# Changes to a nanobody directed at isoleucyl-tRNA synthetase

The target is isoleucyl-tRNA synthetase from Mycobacterium.

Target sequence: MAADPESTAALPDGAGLVVLDGTVTAELEAEGWAKDRIRELQELRKSTGLDVSDRIRVVMSVPAEREDWARTHRDLIAGEILATDFEFADLADGVAIGDGVRVSIEKT

Starting nanobody, numbered sequentially along the chain: QLQLVESGGGLVQAGGSMRLSCAASRNISNLIVGWHRQAPGKQRELVAKILLSVTSYADSVKGRFTISRDNTKNTVYLQMNSLKVEDTAVYYCAAKEFLEEDNYWGQGTQVTVSS

Predicted complex (target, then binder):
């Protein structure tokens, strides 16, 4: 059976080739992307001198190819970075955090 | 390349006020911008920093100093109120991108607070 190359992976113990569900793989990639953004935003909080419990307002600019992932994980990201407001918009002057994402943050 | 030019320093009596300016050669709205100071015989210390609209301050200046920015002028300010002799130092503007480790530095402006 020919499988989509994106849905196949070799098992680490050499048990054989397993065909991964493309939907599950895409979901894992989206979640991984969101976790990377959270890590970057948590470092940004530290770099600005915010206390660990400070609440923030966030505007995020996301490349078009990532808009679905960003919307899917919006609440996860906002919760992890203590954002009381979190919206998507274009930013000319936002801070680059990774993967083409720009953000603006404000202490509430 | 980014060039930073501080201005506004000088002599001021204790209890007085002074505003420093840091003019940038390009847009700095997406940079971490800070004011540092170095008193004679002391190590340089961070006084205040701003990223976008988020600010932080050294404990020694909280409530007396305010950092702000005017993005239309590519300029960051340090408003210094209730100045003390201990605030005497050379004040440096510094800026860096979030992902970079090294600051760009200005040449500094002297602030002298007399009793």
């Amino acid at each position: 059976m020919a499988a989509d190359p994106e849905s196949t992976a070799a098992l680490p113990d050499g048990a054989g080739l397993v065909v991964l569900d493309g939907t599950v793989t895409a979901e894992l990639e989206a979640e991984g992307w969101a976790k990377d953004r959270i890590r970057e935003l948590q470092e940004l909080r530290k770099s600005t001198g915010l206390d660990v419990s400070d609440r923030i307002r966030v505007v995020m600019s996301v490349p078009a190819e990532r808009e679905d992932w960003a919307r899917t994980h919006r609440d996860l990201i906002a919760g992890e970075i203590l954002a009381t407001d979190f919206e998507f918009a274009d930013l000319a002057d936002g801070v680059a955090i990774g993967d083409g994402v720009r953000v603006s943050i404000e202490k509430t | 390349q980014l060039q930073l030019v501080e201005s506004g320093g000088g002599l001021v009596q204790a209890g007085g006020s002074m505003r420093l300016s840091c003019a940038a050669s390009r847009n700095i709205s997406n940079l971490i911008v800070g004011w540092h100071r170095q008193a004679p015989g002391k190590q340089r210390e961070l006084v205040a920093k701003i990223l976008l609209s988020v600010t932080s301050y050294a404990d020694s200046v909280k409530g007396r100093f305010t950092i702000s920015r005017d993005n239309t002028k590519n300029t960051v300010y340090l408003q210094m109120n209730s100045l003390k002799v201990e605030d005497t130092a050379v004040y440096y503007c510094a800026a860096k991108e979030f992902l970079e480790e090294d600051n760009y530095w200005g040449q500094g402006t002297q602030v002298t607070v007399s009793s």

All structures and binding effects described here are predicted by computation, and none has been measured.

## 1. L99F

The predicted effect of L99F, in the nanobody's CDR3, is a decrease in binding relative to the starting design, which remains the incumbent. Neither molecule can be placed on the target with confidence, so no contact explains why the aromatic ring fares worse than leucine.

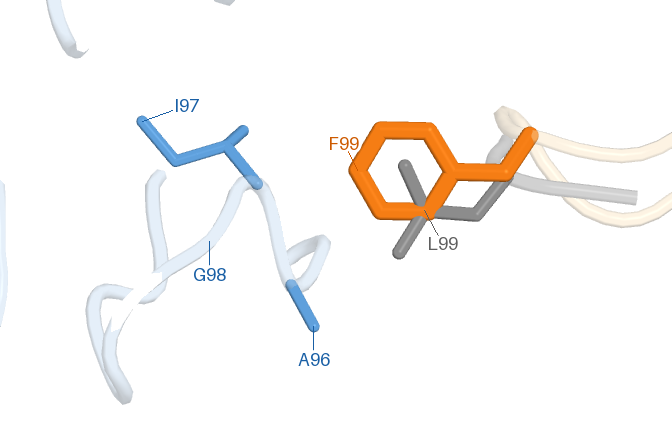
L99F is shown with the old side chain in gray, the new one in orange, and target residues A96, I97 and G98 in blue. In every panel, a dashed line is a polar contact in that particular model; only those that persist from model to model count as bonds in the text.

## 2. I32H

Predicted binding by the I32H mutant trails that of the incumbent. The change puts a polar imidazole in place of an aliphatic side chain in CDR1. The binding geometry is uncertain both before and after, leaving the cause open, and I32 is retained.

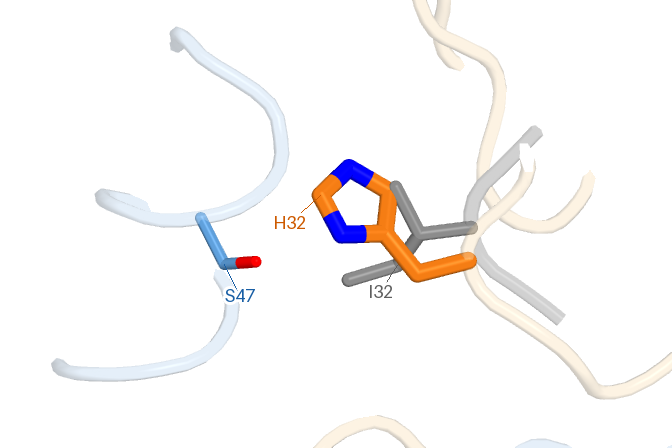
I32H is shown with target residue S47.

## 3. L99Y

For the L99Y mutant, the computed result is a loss of binding relative to the incumbent. Again there is no reliable complex to inspect. Since tyrosine and phenylalanine both fall short, this CDR3 position may prefer an aliphatic side chain to a ring, and leucine stays.

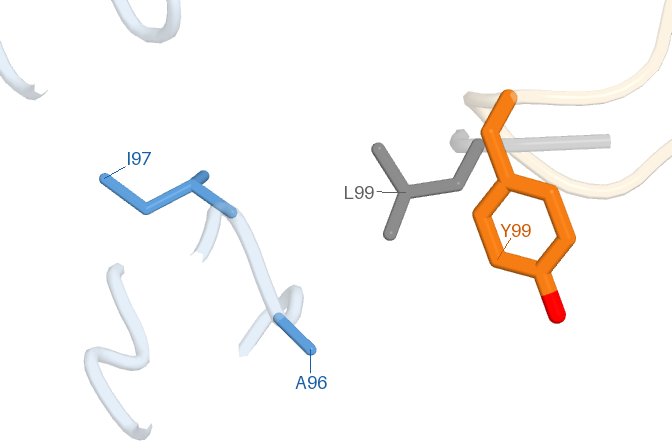
L99Y is shown with target residues A96 and I97.

## 4. N30T

The modelled effect of N30T is an increase in binding, and this mutant becomes the incumbent. The nanobody, previously without a dependable placement, now has one in which T30 of CDR1 rests against target loop residue D93. Threonine is compact and branched at its β-carbon, which may help CDR1 settle against the target.

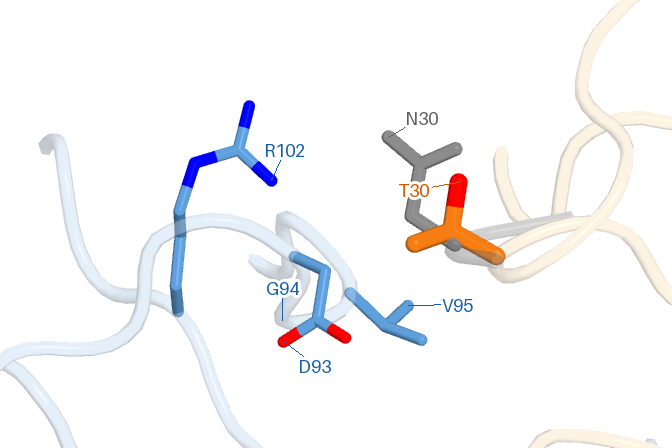
N30T is shown with target residues D93, G94, V95 and R102.

## 5. S56L

Predicted binding by the S56L mutant falls far behind that of the incumbent. In CDR2, S56 forms a hydrogen bond to the backbone of target T48 and lies against target G49. With leucine, the complex is no longer well defined. Losing the hydroxyl and adding bulk so near the target backbone are both plausible causes, and serine is kept.

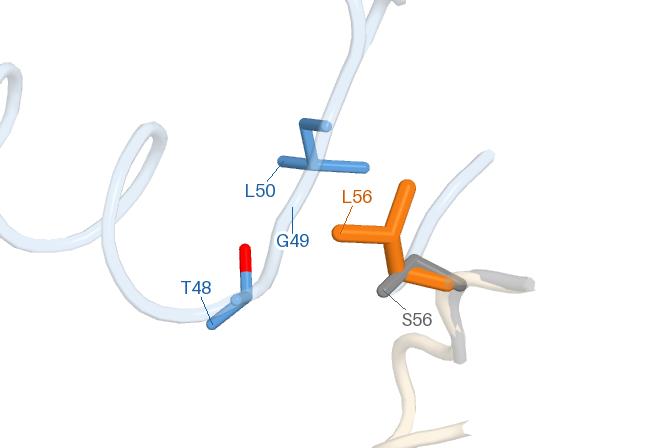
S56L is superimposed on the incumbent's pose, with target residues T48, G49 and L50.

## 6. S56N

For S56N, the calculation returns a loss of binding relative to the incumbent. Serine's contacts with target T48 and G49 again give way to an uncertain placement. Asparagine can form hydrogen bonds, so polarity alone appears insufficient, and the small size of serine probably matters.

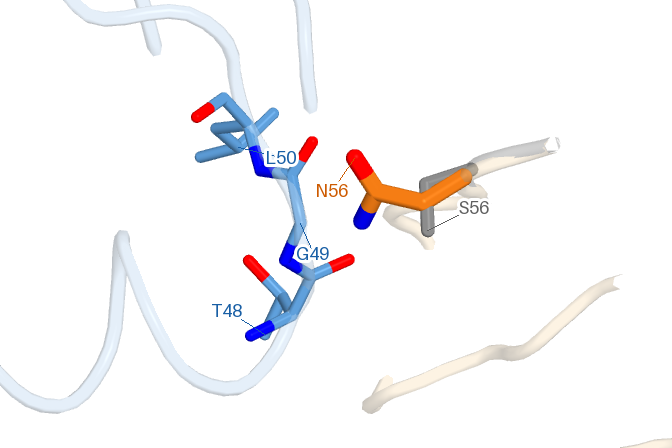
S56N is superimposed on the incumbent's pose, with target residues T48, G49 and L50.

## 7. T30F

The predicted effect of T30F is a decrease in binding. Whereas T30 sits against target D93, the phenylalanine mutant has no dependable orientation on the target. A large hydrophobic ring may be poorly suited to this acidic loop, and threonine remains.

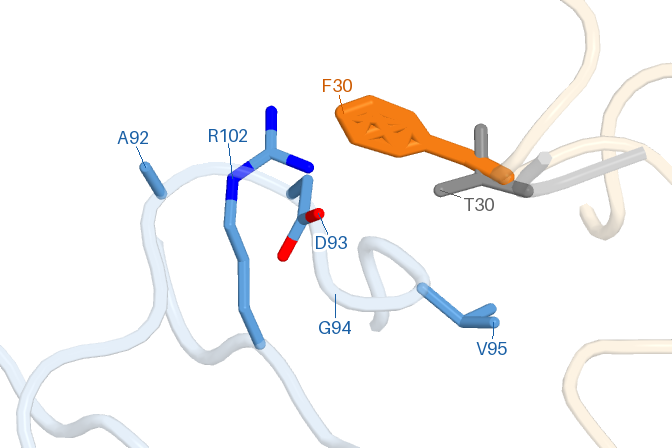
T30F is shown with target residues A92, D93, G94, V95 and R102.

## 8. V54I

Modelled binding by the V54I mutant far surpasses that of the incumbent, and the change is carried forward with N30T. In CDR2, isoleucine meets the same target residues as valine: T48, L50, I105 and E106. Its extra carbon probably fills this largely nonpolar site more completely.

The interface also adjusts elsewhere. Nanobody T30 gains contact with target G94 and V95, and nanobody L99 with target A96, while nanobody S56 gives up its hydrogen bond to target T48 and its packing against G49. The benefit may therefore reflect a reseating of the binder as well as local fit.

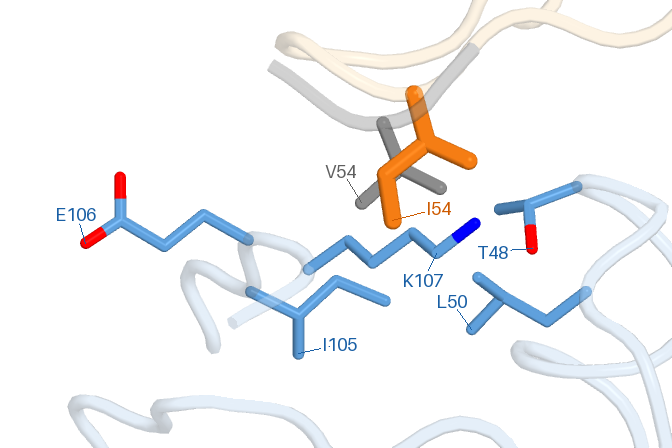
V54I is shown with target residues T48, L50, I105, E106 and K107.

## 9. T30E

For the T30E mutant, the computed result is a large loss of binding relative to the incumbent. Threonine touches target D93, G94 and V95, whereas glutamate retains only G94 and forms a salt bridge with target R102. Nanobody L51 gains contact with target V95, but L99 in CDR3 comes away from target A96 and I97. The new charge pair apparently cannot repay the lost packing.

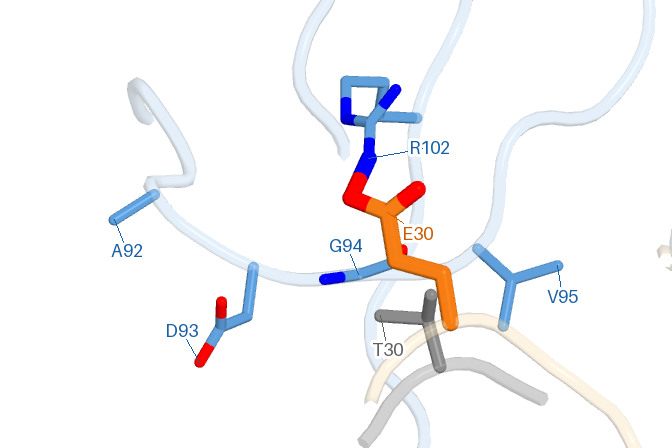
T30E is shown with target residues A92, D93, G94, V95 and R102.

## 10. T30Q

The predicted effect of T30Q is a large decrease in binding. Glutamine trades threonine's packing for a hydrogen bond to target R102. As with glutamate, nanobody L51 gains target V95, and nanobody L99 loses target A96 and I97. Because the neutral and charged side chains behave alike, length or shape is a likelier problem than charge. T30 stays.

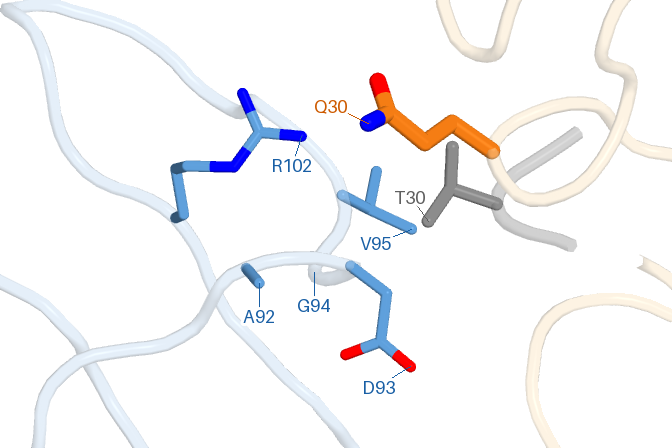
T30Q is shown with target residues A92, D93, G94, V95 and R102.

## 11. I54Q

Computed binding by the I54Q mutant trails that of the incumbent by a wide margin. Isoleucine nestles among target T48, L50, I105 and E106, whereas the mutant cannot be positioned reliably. An amide is costly to remove from water, and the target's leucine and isoleucine side chains offer no hydrogen bonds in return, which may explain the loss.

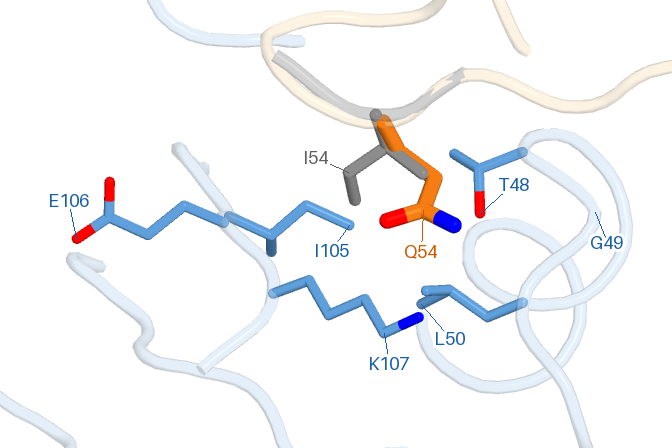
I54Q is superimposed on the incumbent's pose, with target residues including T48, L50, I105 and E106.

## 12. S56L

For S56L, now made on the incumbent carrying V54I, the predicted result is a loss of binding. Serine only grazes target T48 and G49 in this background, as does leucine, so the contacts do not explain the difference. The penalty is milder than in mutant 5, perhaps because there is no longer a hydrogen bond to lose.

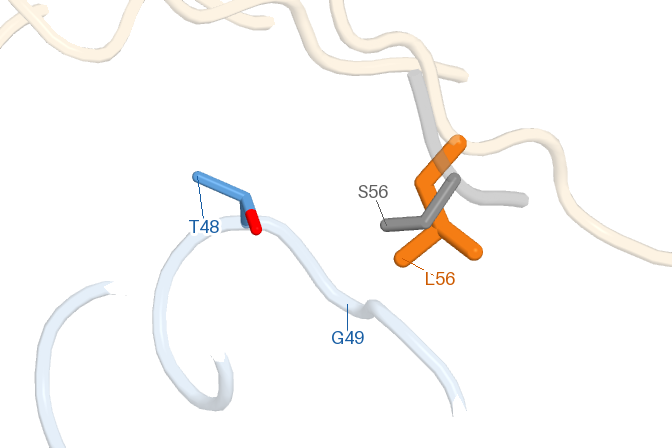
S56L is shown with target residues T48 and G49.

## 13. S53N

The modelled effect of S53N is a decrease in binding. In CDR2, S53 brushes target I105 and E106, while asparagine makes no persistent contact. Nanobody L99 also loses its contact with target A96. A small residue here may help the binder sit properly despite contributing little direct contact, and serine is retained.

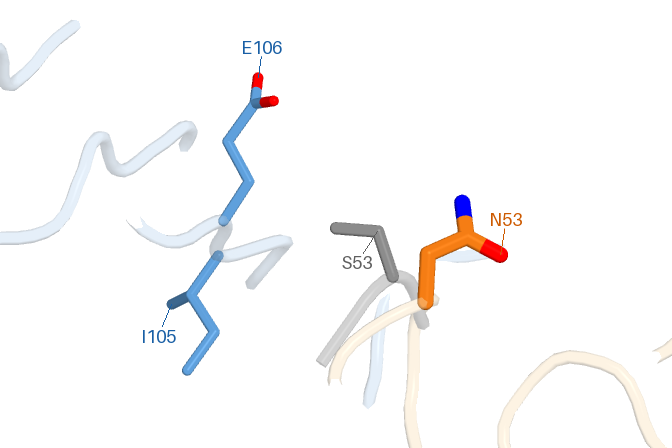
S53N is shown with target residues I105 and E106.

## 14. L51I

Predicted binding by the L51I mutant lies far below that of the incumbent. Leucine at this CDR2 position rests on L44 and T48 of the target helix. Isoleucine keeps T48 but exchanges L44 for target strand residue V95. The two side chains are isomers of similar hydrophobicity, so shape is the likely cause: branching nearer the backbone may spoil the fit against the helix.

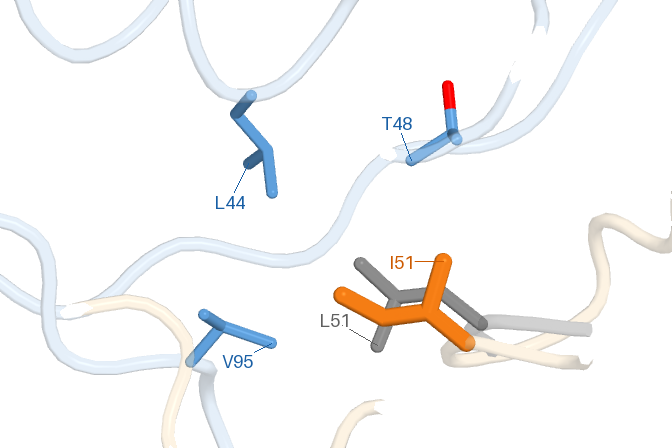
L51I is shown with target residues L44, T48 and V95.

## 15. L52W

For the L52W mutant, the computed result is a gain in binding over the incumbent, and the change joins N30T and V54I. Tryptophan in CDR2 preserves leucine's contacts with target V95, S104 and I105 and also reaches L44 and V103. The broad indole ring appears to fill nonpolar space between the target's helix and strands. Elsewhere, nanobody L51 gains contact with target V95, and nanobody T30 loses target G94.

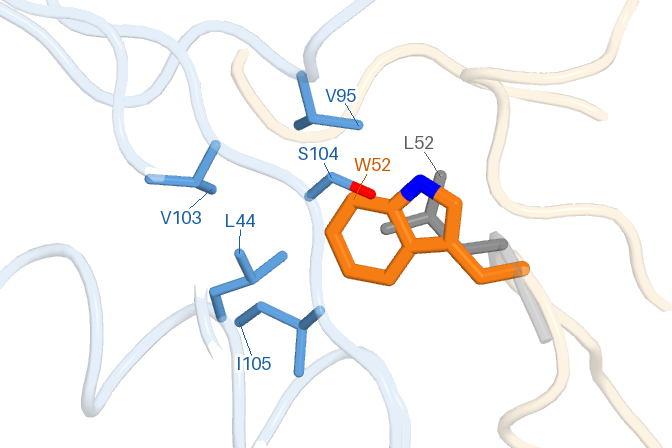
L52W is shown with target residues L44, V95, V103, S104 and I105.

## 16. I54H

The predicted effect of I54H is a large decrease in binding. In the new incumbent, I54 lies against target T48, L50 and I105. Histidine keeps T48, reaches target E106 and K107, and forms a hydrogen bond to the backbone of I105, but leaves L50. Nanobody K49 also stops packing against target T48. Polar contacts seem a poor substitute for aliphatic packing at this site.

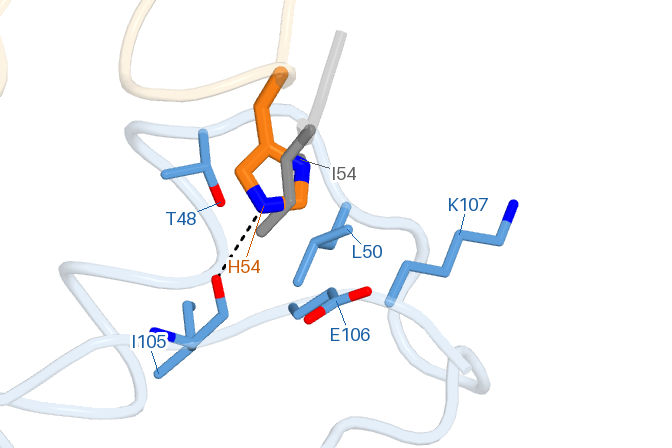
I54H is shown with target residues T48, L50, I105, E106 and K107.

## 17. F98M

Modelled binding by the F98M mutant falls far short of that of the incumbent. In CDR3, F98 spans target helix residues E43, L44 and S47 and strand residues V95 and I97. With methionine, the arrangement of the complex becomes uncertain. Methionine is hydrophobic but narrow and flexible, which suggests that this surface needs the breadth and rigidity of a ring.

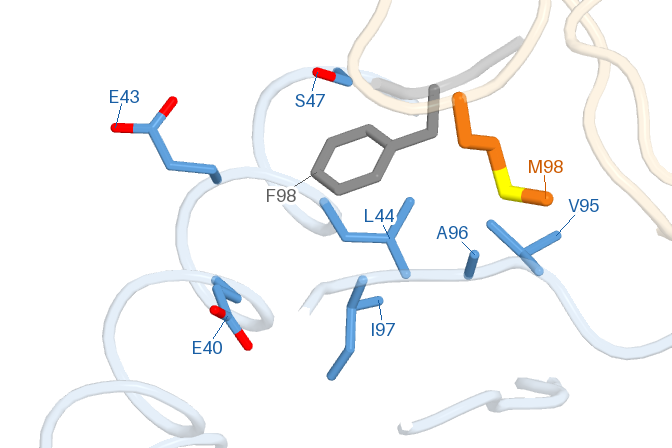
F98M is superimposed on the incumbent's pose, with target residues including E43, L44, S47, V95 and I97.

## 18. K49L

For K49L, the calculation returns a large loss of binding relative to the incumbent. In CDR2, K49 donates a hydrogen bond to the backbone of target S47 and lies along T48, near the end of the helix, where free carbonyls commonly suit an ammonium group. Leucine has no side-chain donor and only skims both residues. Nanobody I54 also loses target T48, and a restored hydrogen bond from nanobody S56 to that residue's backbone apparently fails to compensate.

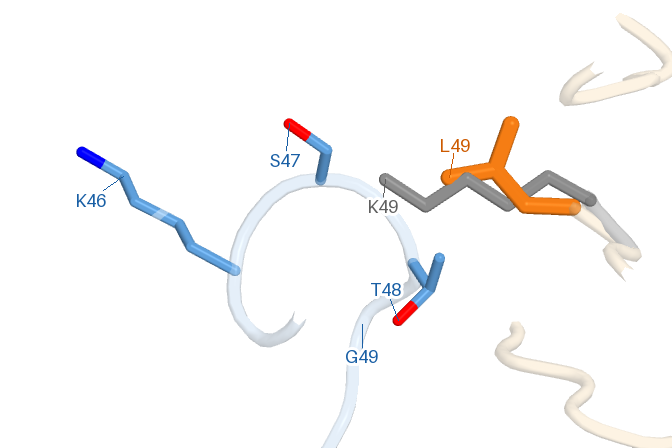
K49L is shown with target residues K46, S47, T48 and G49.

## 19. I54E

The predicted effect of I54E is a large decrease in binding, and the incumbent stands. Isoleucine's packing against target T48, L50 and I105 gives way to a poorly determined complex. Burying a carboxylate among these side chains is probably costly, in keeping with the results for glutamine and histidine.

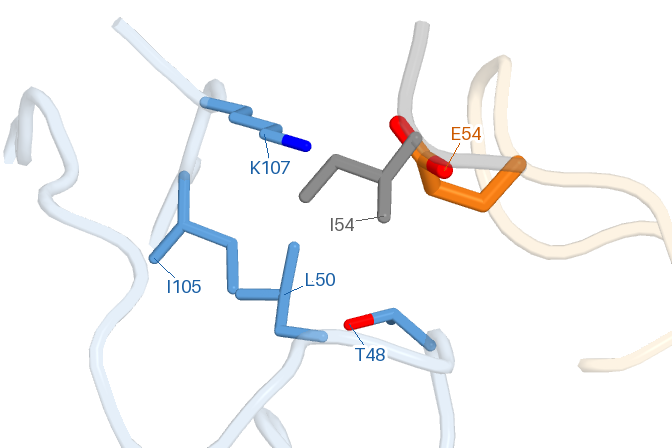
I54E is shown with target residues T48, L50, I105 and K107.

## The final design and the target's preferences

The best design overall is mutant 15, which carries N30T, V54I and L52W. Its predicted binding far exceeds that of the starting nanobody, and its interface is modelled with confidence.

Final sequence: QLQLVESGGGLVQAGGSMRLSCAASRNISTLIVGWHRQAPGKQRELVAKILWSITSYADSVKGRFTISRDNTKNTVYLQMNSLKVEDTAVYYCAAKEFLEEDNYWGQGTQVTVSS

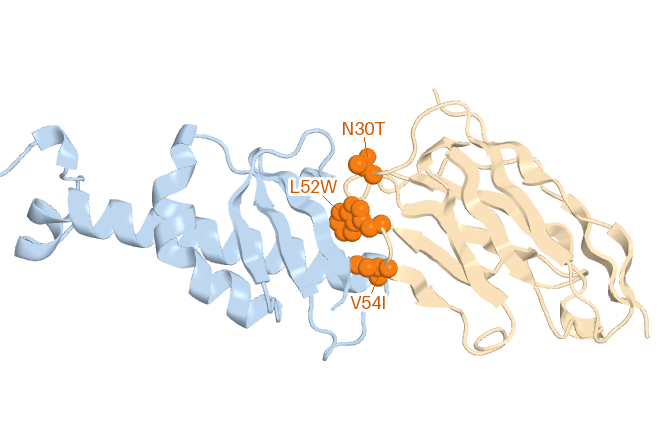
The whole final complex is shown with the target in pale blue, the nanobody in pale orange, and the side chains changed by N30T, L52W and V54I as orange spheres.

The predictions favor a binder that covers the nonpolar surface between the target's helix and strands with closely fitting side chains from CDR2 and CDR3. Broad aromatic rings suit the middle of this surface: nanobody W52 links target L44 to V95, V103, S104 and I105, and nanobody F98 links target E43, L44 and S47 to V95 and I97. Aliphatic side chains suit the neighbouring sites, with nanobody I54 against target T48, L50 and I105, nanobody L51 against target T48 and V95, and nanobody L99 against target A96 and I97.

Around this core, the predictions favor particular polar residues on the binder: a lysine at 49 that bonds to the backbone of target S47, a compact threonine at 30 against target D93 and V95, and small serines at 53 and 56.

They disfavor polar or charged side chains at binder position 54, larger ones at 30, 53 and 56, and leucine in place of the hydrogen-bond donor at 49. Hydrophobic residues are not interchangeable either, since isoleucine at 51, methionine at 98 and, in the starting background, aromatic rings at 99 all lower predicted binding. On this target, the predictions favor preserving well-fitted packing over gaining a hydrogen bond or salt bridge at its expense.